# Side-chain changes in a minibinder for a bacterial DUF4268 protein

The target was a bacterial DUF4268 domain-containing protein: MSSKWRRFEVLLPLQFNDGRDVPAEWLAEAVLEIVDHFGAASYETQKVEGHWRYGGVLYRDDLVRAVVDVPDSANNRQWMKRFKDRWKTRLDQLELWMVSYRIEVE

The starting design was a 77-residue minibinder: NNGRFHFDSEEDISEYRRLFRKGSPLVRRAEASRSPARARFFRVANAALEALIRGGPEGFAEAERLADELERLLDAQ

Computed backbone of the complex, before any changes:
């Protein structure tokens, strides 16, 4: 019998919209919230760089892609949504990118 | 790629929490510093936090070593 799991991927910016650095410990705090809540969860981080243009100026964003694999349940989906909404507000973002999809763990 | 991190045990969770709590006061001291070395304090703090997020025996050991180094640098300012 295969386990039903869900993978969440969230992009956490390393700068506020005005270019100031997000305090380094905020990323570690975000991870701590996840591990305190889920316990034995699979977690992965990846530093990525986003590039985009506005008004003819090239902007570069530093991001961390955080991946969390948890059992697929309504409670877990709700908690991750609240997590995203809290951090969207704290990071002063109009939108925090998060996607999720069911995975099958062999 | 920052690698893969798994919280498979209460021991891993406790170690992450301990190291986060060890590092937070050091980050506060670095933020309050007026030393010309302030940028170096932040580079070491960031490296420690990256190692902590990576996790595992090597990540946790590196994070602790870097936190201890940051404390020594701050004490010497």
């Amino acid at each position: 019998m295969s386990s039903k799991w869900r993978r969440f991927e969230v992009l956490l910016p390393l700068q506020f919209n005005d270019g100031r650095d997000v305090p380094a410990e905020w990323l570690a705090e975000a991870v701590l919230e996840i591990v305190d809540h889920f316990g034995a969860a699979s977690y992965e981080t990846q530093k990525v760089e986003g590039h985009w243009r506005y008004g003819g100026v090239l902007y570069r964003d530093d991001l961390v892609r955080a991946v969390v694999d948890v059992p697929d349940s309504a409670n877990n989906r709700q908690w991750m949504k609240r997590f995203k909404d809290r951090w969207k507000t704290r990071l002063d973002q109009l939108e925090l990118w998060m996607v999720s999809y069911r995975i099958e763990v062999e | 790629n920052n690698g893969r991190f798994h919280f498979d045990s209460e021991e891993d969770i406790s170690e992450y929490r301990r190291l986060f709590r060890k590092g937070s006061p050091l980050v506060r001291r670095a933020e309050a510093s007026r030393s010309p070395a302030r940028a170096r304090f932040f580079r070491v703090a960031n490296a420690a936090l990256e190692a902590l997020i990576r996790g595992g025996p090597e990540g946790f050991a590196e994070a602790e070593r870097l936190a201890d180094e940051l404390e020594r640098l701050l004490d010497a300012q």

The site combined a target helix, running from A24 to D36, with a strand from A41 to T45 and the short loop between them. Along the helix, nonpolar residues such as A28, V31, L32 and V35 lay between the acidic E25 and D36. The binder met this surface with one strand and two helices.

All structures and binding effects described here were predicted by a model, and experiments could give different answers. Each variant was made from, and compared with, the best design up to that point, called the working design.

## Variant 1: R4Y

On the binder's strand, R4 lay against target E44 and formed a salt bridge with it, while sitting near the like charge of target R7. With tyrosine in its place, the design ranked about the same, and the mutation was not kept.

Y4 rested on target E44 and Q46 and hydrogen-bonded to Q46, while binder F7 gained a backbone hydrogen bond with target Y43. These gains may have offset the lost salt bridge.

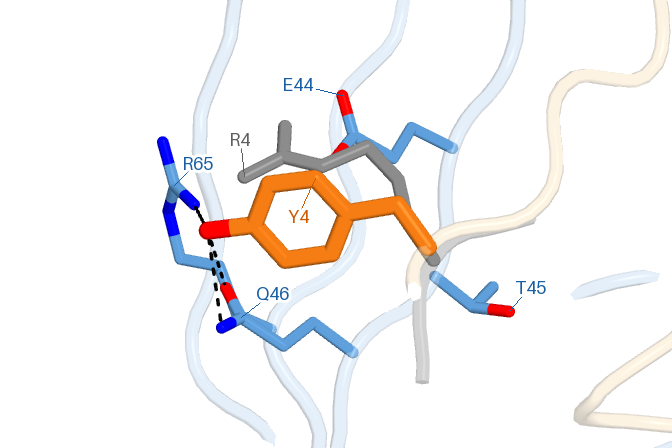
R4Y with the old binder laid onto the new pose, showing the old side chain in gray, the new one in orange, and target E44, T45, Q46 and R65 in blue. The close-ups each come from a single predicted structure, whose polar contacts are dashed; a bond that most other predictions lack is treated as absent in the text.

## Variant 2: L49F

L49, in the binder's second helix, touched target A24 and E25. Replacing it with phenylalanine was strongly disfavored by the calculation, so leucine stayed.

No reliable bound arrangement emerged. The larger ring may have been hard to accommodate in this design, but there were no dependable contacts to confirm that.

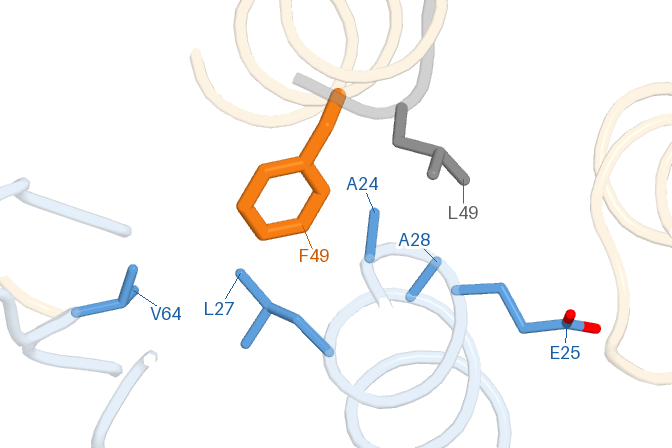
L49F laid onto the earlier design's pose, with target A24, E25, L27, A28 and V64.

## Variant 3: Y16M

From the binder's first helix, Y16 lay against target V31 and L32 and hydrogen-bonded to the backbone of target A28. The methionine variant ranked far worse and was dropped.

The model could not place it with confidence. Methionine is nonpolar but has neither a flat ring nor a hydroxyl, so it probably could not match tyrosine's combination of packing and hydrogen bonding.

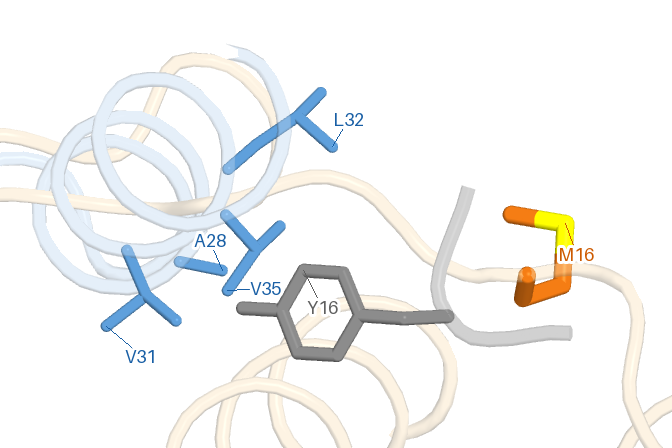
Y16M superimposed on the earlier design's pose, beside target A28, V31, L32 and V35.

## Variant 4: R28L

Binder R28, also in the first helix, formed a salt bridge with target E25. Changing it to leucine made the modelled interaction much weaker, and arginine was retained.

The variant's position on the target was uncertain. A short, uncharged side chain cannot form a salt bridge, which suggests that the charge pairing at this end of the site mattered.

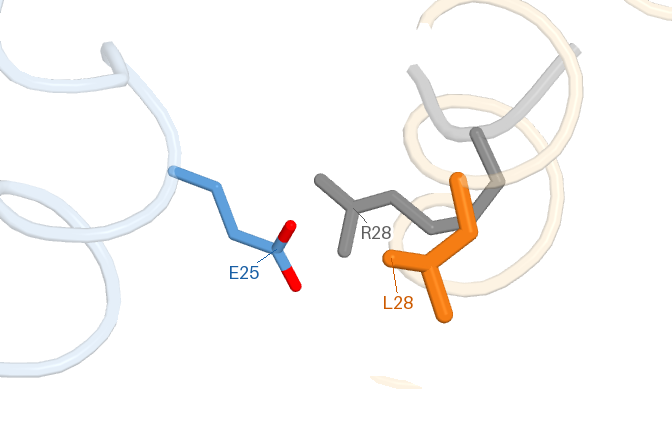
R28L shown with target E25.

## Variant 5: Y16L

Leucine was next to replace binder Y16, the residue touching target V31, L32 and the A28 backbone. This variant was predicted to bind far more weakly, leaving the working design unchanged.

As with methionine, no convincing complex was obtained. Nonpolar character alone did not appear to be enough here.

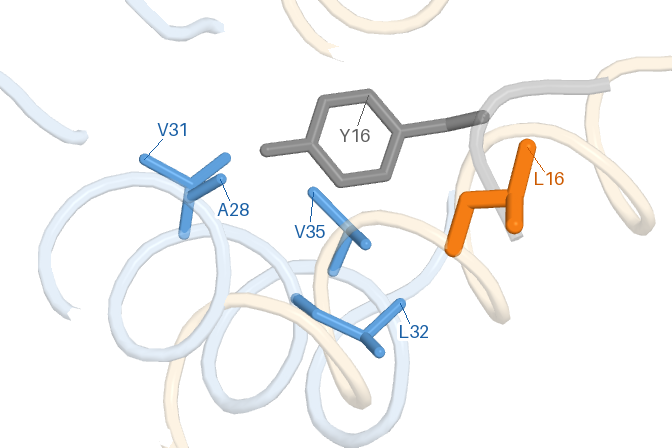
Y16L laid onto the earlier design's pose, with target A28, V31, L32 and V35.

## Variant 6: F20T

F20, in the binder's first helix, spread across target E25, A28, E29 and L32. The calculation heavily disfavored threonine here, and phenylalanine remained.

The binding geometry was left unresolved. Threonine is probably too small to cover the same stretch of target, and its branching near the backbone also tends to suit helices poorly.

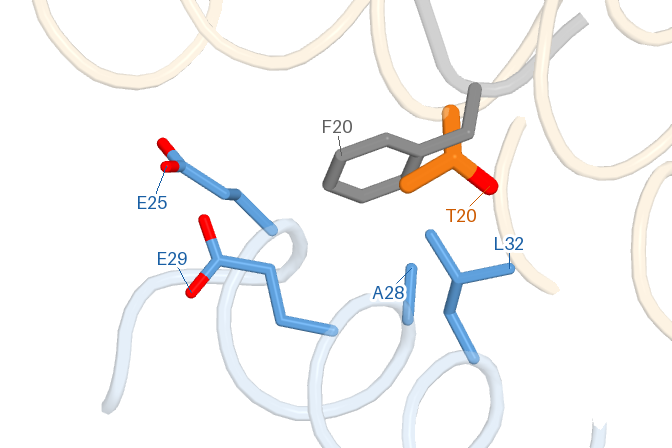
F20T beside target E25, A28, E29 and L32.

## Variant 7: I53N

In the binder's second helix, I53 nestled against target L27, A28 and T45. With asparagine at this position, the design ranked far worse and was set aside.

No trustworthy pose was found. Asparagine is not much smaller than isoleucine, so the likelier problem was placing a polar amide against a largely nonpolar patch.

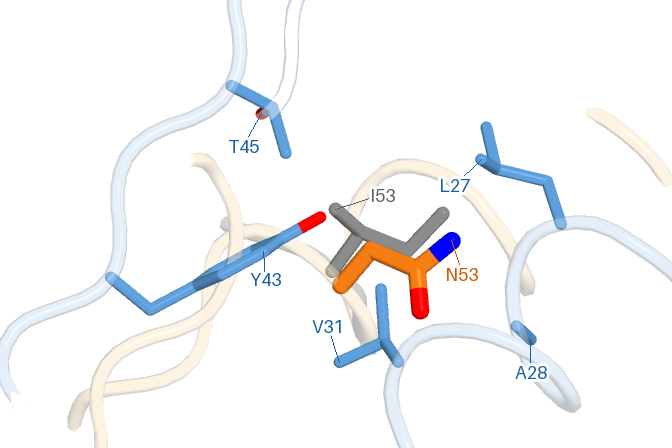
I53N superimposed on the earlier design's pose, with target L27, A28, V31, Y43 and T45.

## Variant 8: F20N

This mutation put asparagine in place of the binder's F20 ring, which covered target E25, A28, E29 and L32. The modelled interaction became far weaker, so the starting sequence was still the working design.

The variant could not be docked reliably. Together with F20T, it suggested that small polar residues were poor substitutes for a broad nonpolar surface over target A28 and L32.

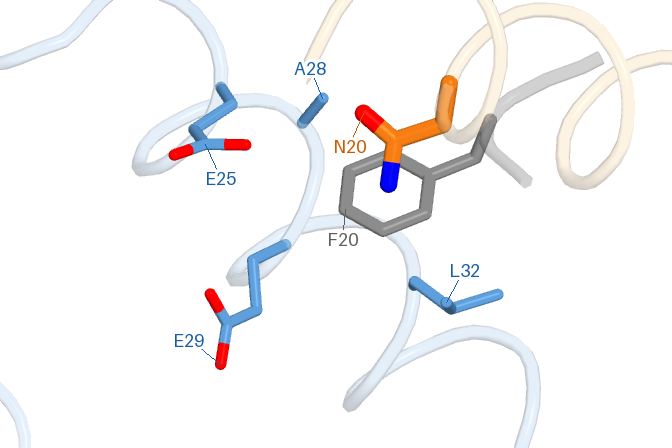
F20N with target E25, A28, E29 and L32.

## Variant 9: F7M

F7, on the binder's strand, leaned on target V35. Swapping it for methionine gave a variant that ranked better and became the working design.

M7 kept the V35 contact, reached target Y43 and formed a backbone-to-backbone hydrogen bond with target A41. Elsewhere, binder I53 lost its contact with target T45, while its backbone gained a hydrogen bond to Y43. The slimmer, more flexible side chain may have let the two strands pair more closely.

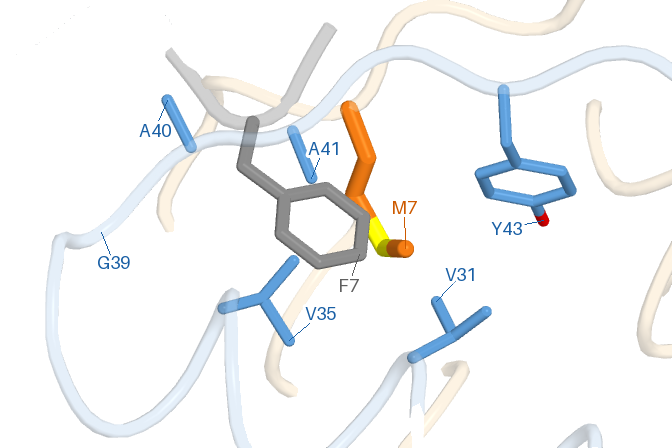
F7M among target V31, V35, G39, A40, A41 and Y43.

## Variant 10: R17K

R17, in the binder's first helix, lay along target L32 and formed a salt bridge with target D36. The lysine variant was predicted to bind more weakly and was not carried forward.

K17 preserved both interactions and also packed against D36, so the contacts did not explain the drop. Arginine's broad guanidinium group may simply have paired better with the carboxylate.

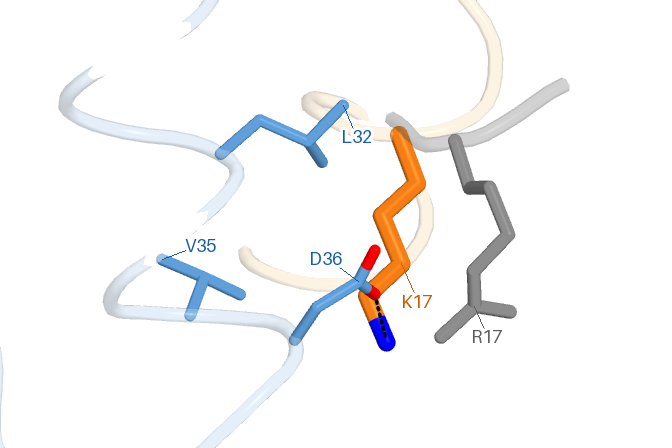
R17K beside target L32, V35 and D36.

## Variant 11: R4D

In the working design, binder R4 still touched target E44 and formed a salt bridge with it, now with target R65 nearby. Reversing the charge with aspartate was sharply disfavored by the calculation, and R4 stayed.

D4 only grazed target E44 and T45. Binder H6 also lost its hydrogen bond to target S42, and binder I53 its packing against target Y43. Repulsion from E44 may have loosened this whole side of the interface, which would fit the neutral tyrosine having been tolerated earlier.

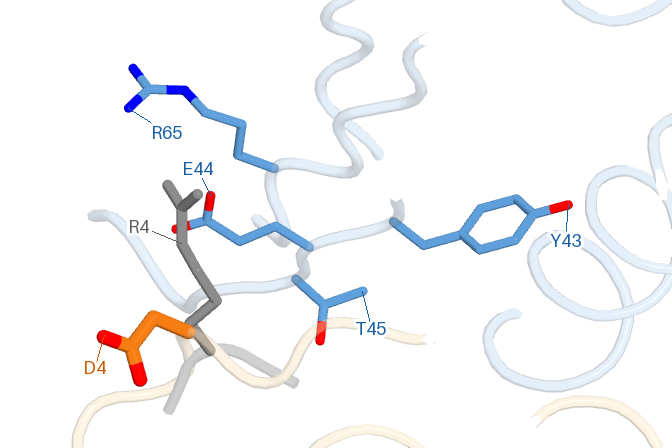
R4D with target Y43, E44, T45 and R65.

## Variant 12: Y16S

Binder Y16 now packed against target A28 as well as V31 and L32, and retained its hydrogen bond to the A28 backbone. Serine at this position ranked far worse and was discarded.

Once again, the model settled on no clear binding mode. Serine has a hydroxyl, but presumably could neither reach as far as tyrosine nor fill the space left by the ring.

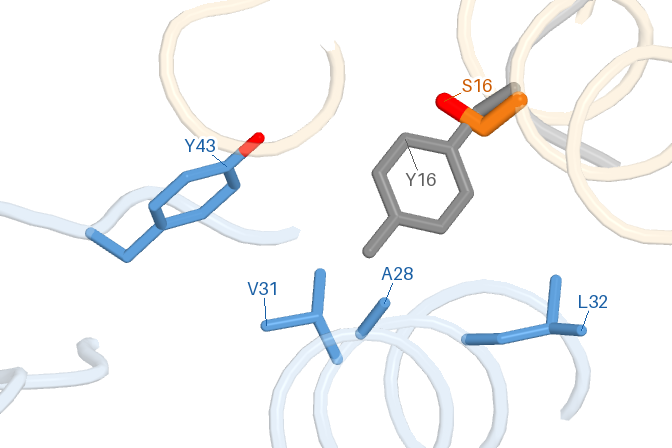
Y16S laid onto the earlier design's pose, with target A28, V31, L32 and Y43.

## Variant 13: R17A

Alanine replaced binder R17, which touched target L32 and paired with target D36. Predicted binding weakened greatly, so the working design kept arginine.

A17 made only glancing contact with L32, and the salt bridge was gone. The smaller penalty for lysine suggested that a long, positive side chain supplied part of what was needed, with arginine the better fit.

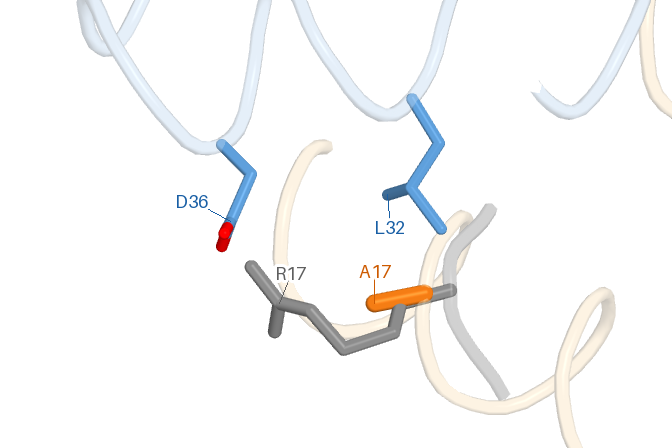
R17A shown with target L32 and D36.

## Variant 14: N46V

N46, in the binder's second helix, just brushed target A24. The valine variant ranked far worse and was not adopted.

V46 had no consistent contact with the target. Binder E31 was also no longer close to the like charge of target E25, which should have helped if anything. The contacts therefore left the large penalty unexplained, although valine might have disturbed the binder's own helix.

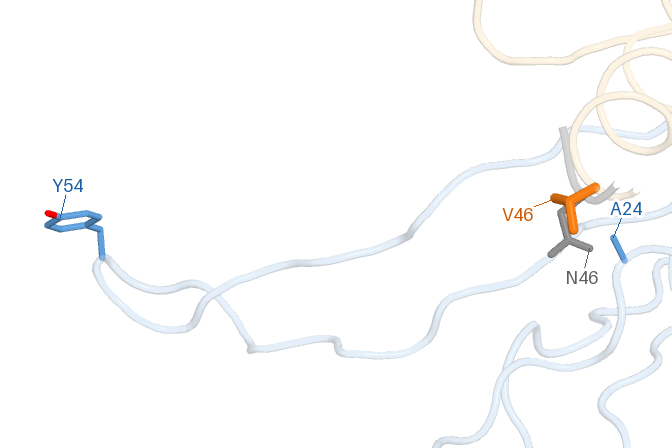
N46V with target A24 and Y54.

## Variant 15: I53L

Binder I53 now sat against target L27, A28 and Y43, with a hydrogen bond from its backbone to Y43. The calculation favored leucine here, and I53L joined F7M in the working design.

L53 kept the same partners, while binder V27 gained a contact with target E25. Leucine preserved the nonpolar character that asparagine had lacked, and its different branching may have let the helices settle more snugly on the target.

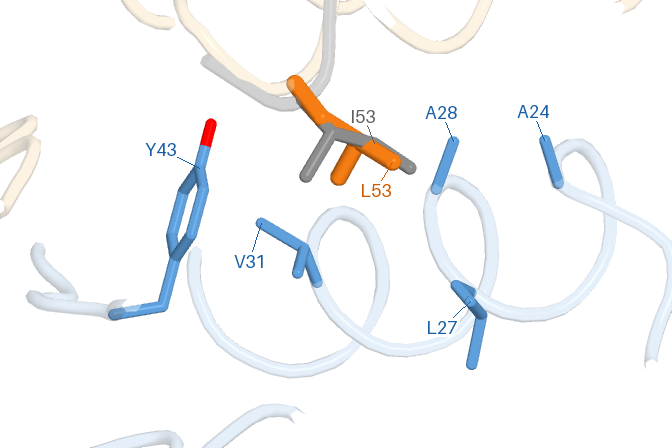
I53L among target A24, L27, A28, V31 and Y43.

## Variant 16: L49F

Binder L49, still touching target A24 and E25, was again changed to phenylalanine, this time alongside M7 and L53. The variant was predicted to bind more tightly and became the working design.

F49 rested on the same two residues. Binder N46 gained a hydrogen bond to the backbone of target A24, and binder E31 was no longer near target E25. Since L49F had ranked far worse in the starting design, F7M, I53L or both probably shifted the fit enough to admit the ring. No variant separated their roles in this reversal.

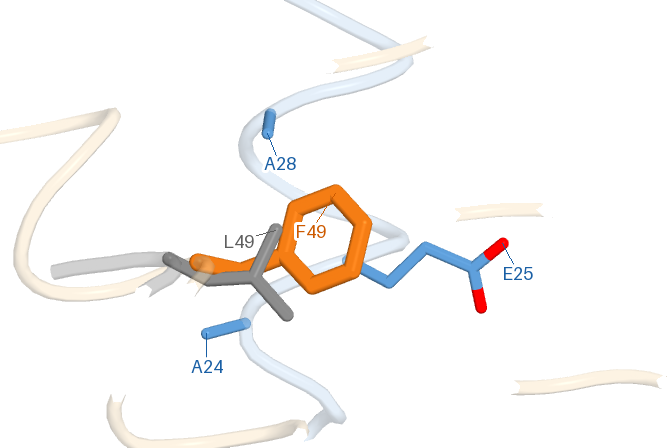
L49F beside target A24, E25 and A28.

## The final design: F7M+L49F+I53L

The best design overall ranked far better than the start and had this sequence: NNGRFHMDSEEDISEYRRLFRKGSPLVRRAEASRSPARARFFRVANAAFEALLRGGPEGFAEAERLADELERLLDAQ

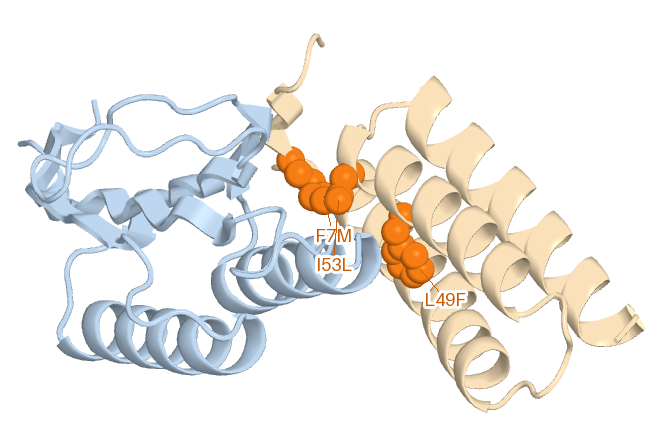
The whole final complex, with the target in pale blue, the binder in pale orange, and the side chains changed by F7M+L49F+I53L as orange spheres.

## What this target wants from a binder

Over the middle of the target helix, the predictions favored aromatic side chains at binder positions 16 and 20. Y16 combined packing with a hydrogen bond to the target backbone, and F20 provided broad coverage. Arginines flanked them, with binder R17 pairing with target D36 and binder R28 with target E25.

Along the target strand, the favored design made backbone hydrogen bonds from binder G3, F5 and M7 to target T45, Y43 and A41, respectively. Flexible methionine was preferred over phenylalanine at binder position 7, while position 4 accepted arginine or tyrosine. In the binder's second helix, the predictions favored asparagine at 46 and leucine at 53, with phenylalanine at 49 preferred only in the design already carrying M7 and L53.

The binder changes to avoid, according to the calculations, were removing the ring at 16 or 20, replacing arginine at 17 or 28, and introducing an acid at 4, valine at 46 or a polar amide at 53.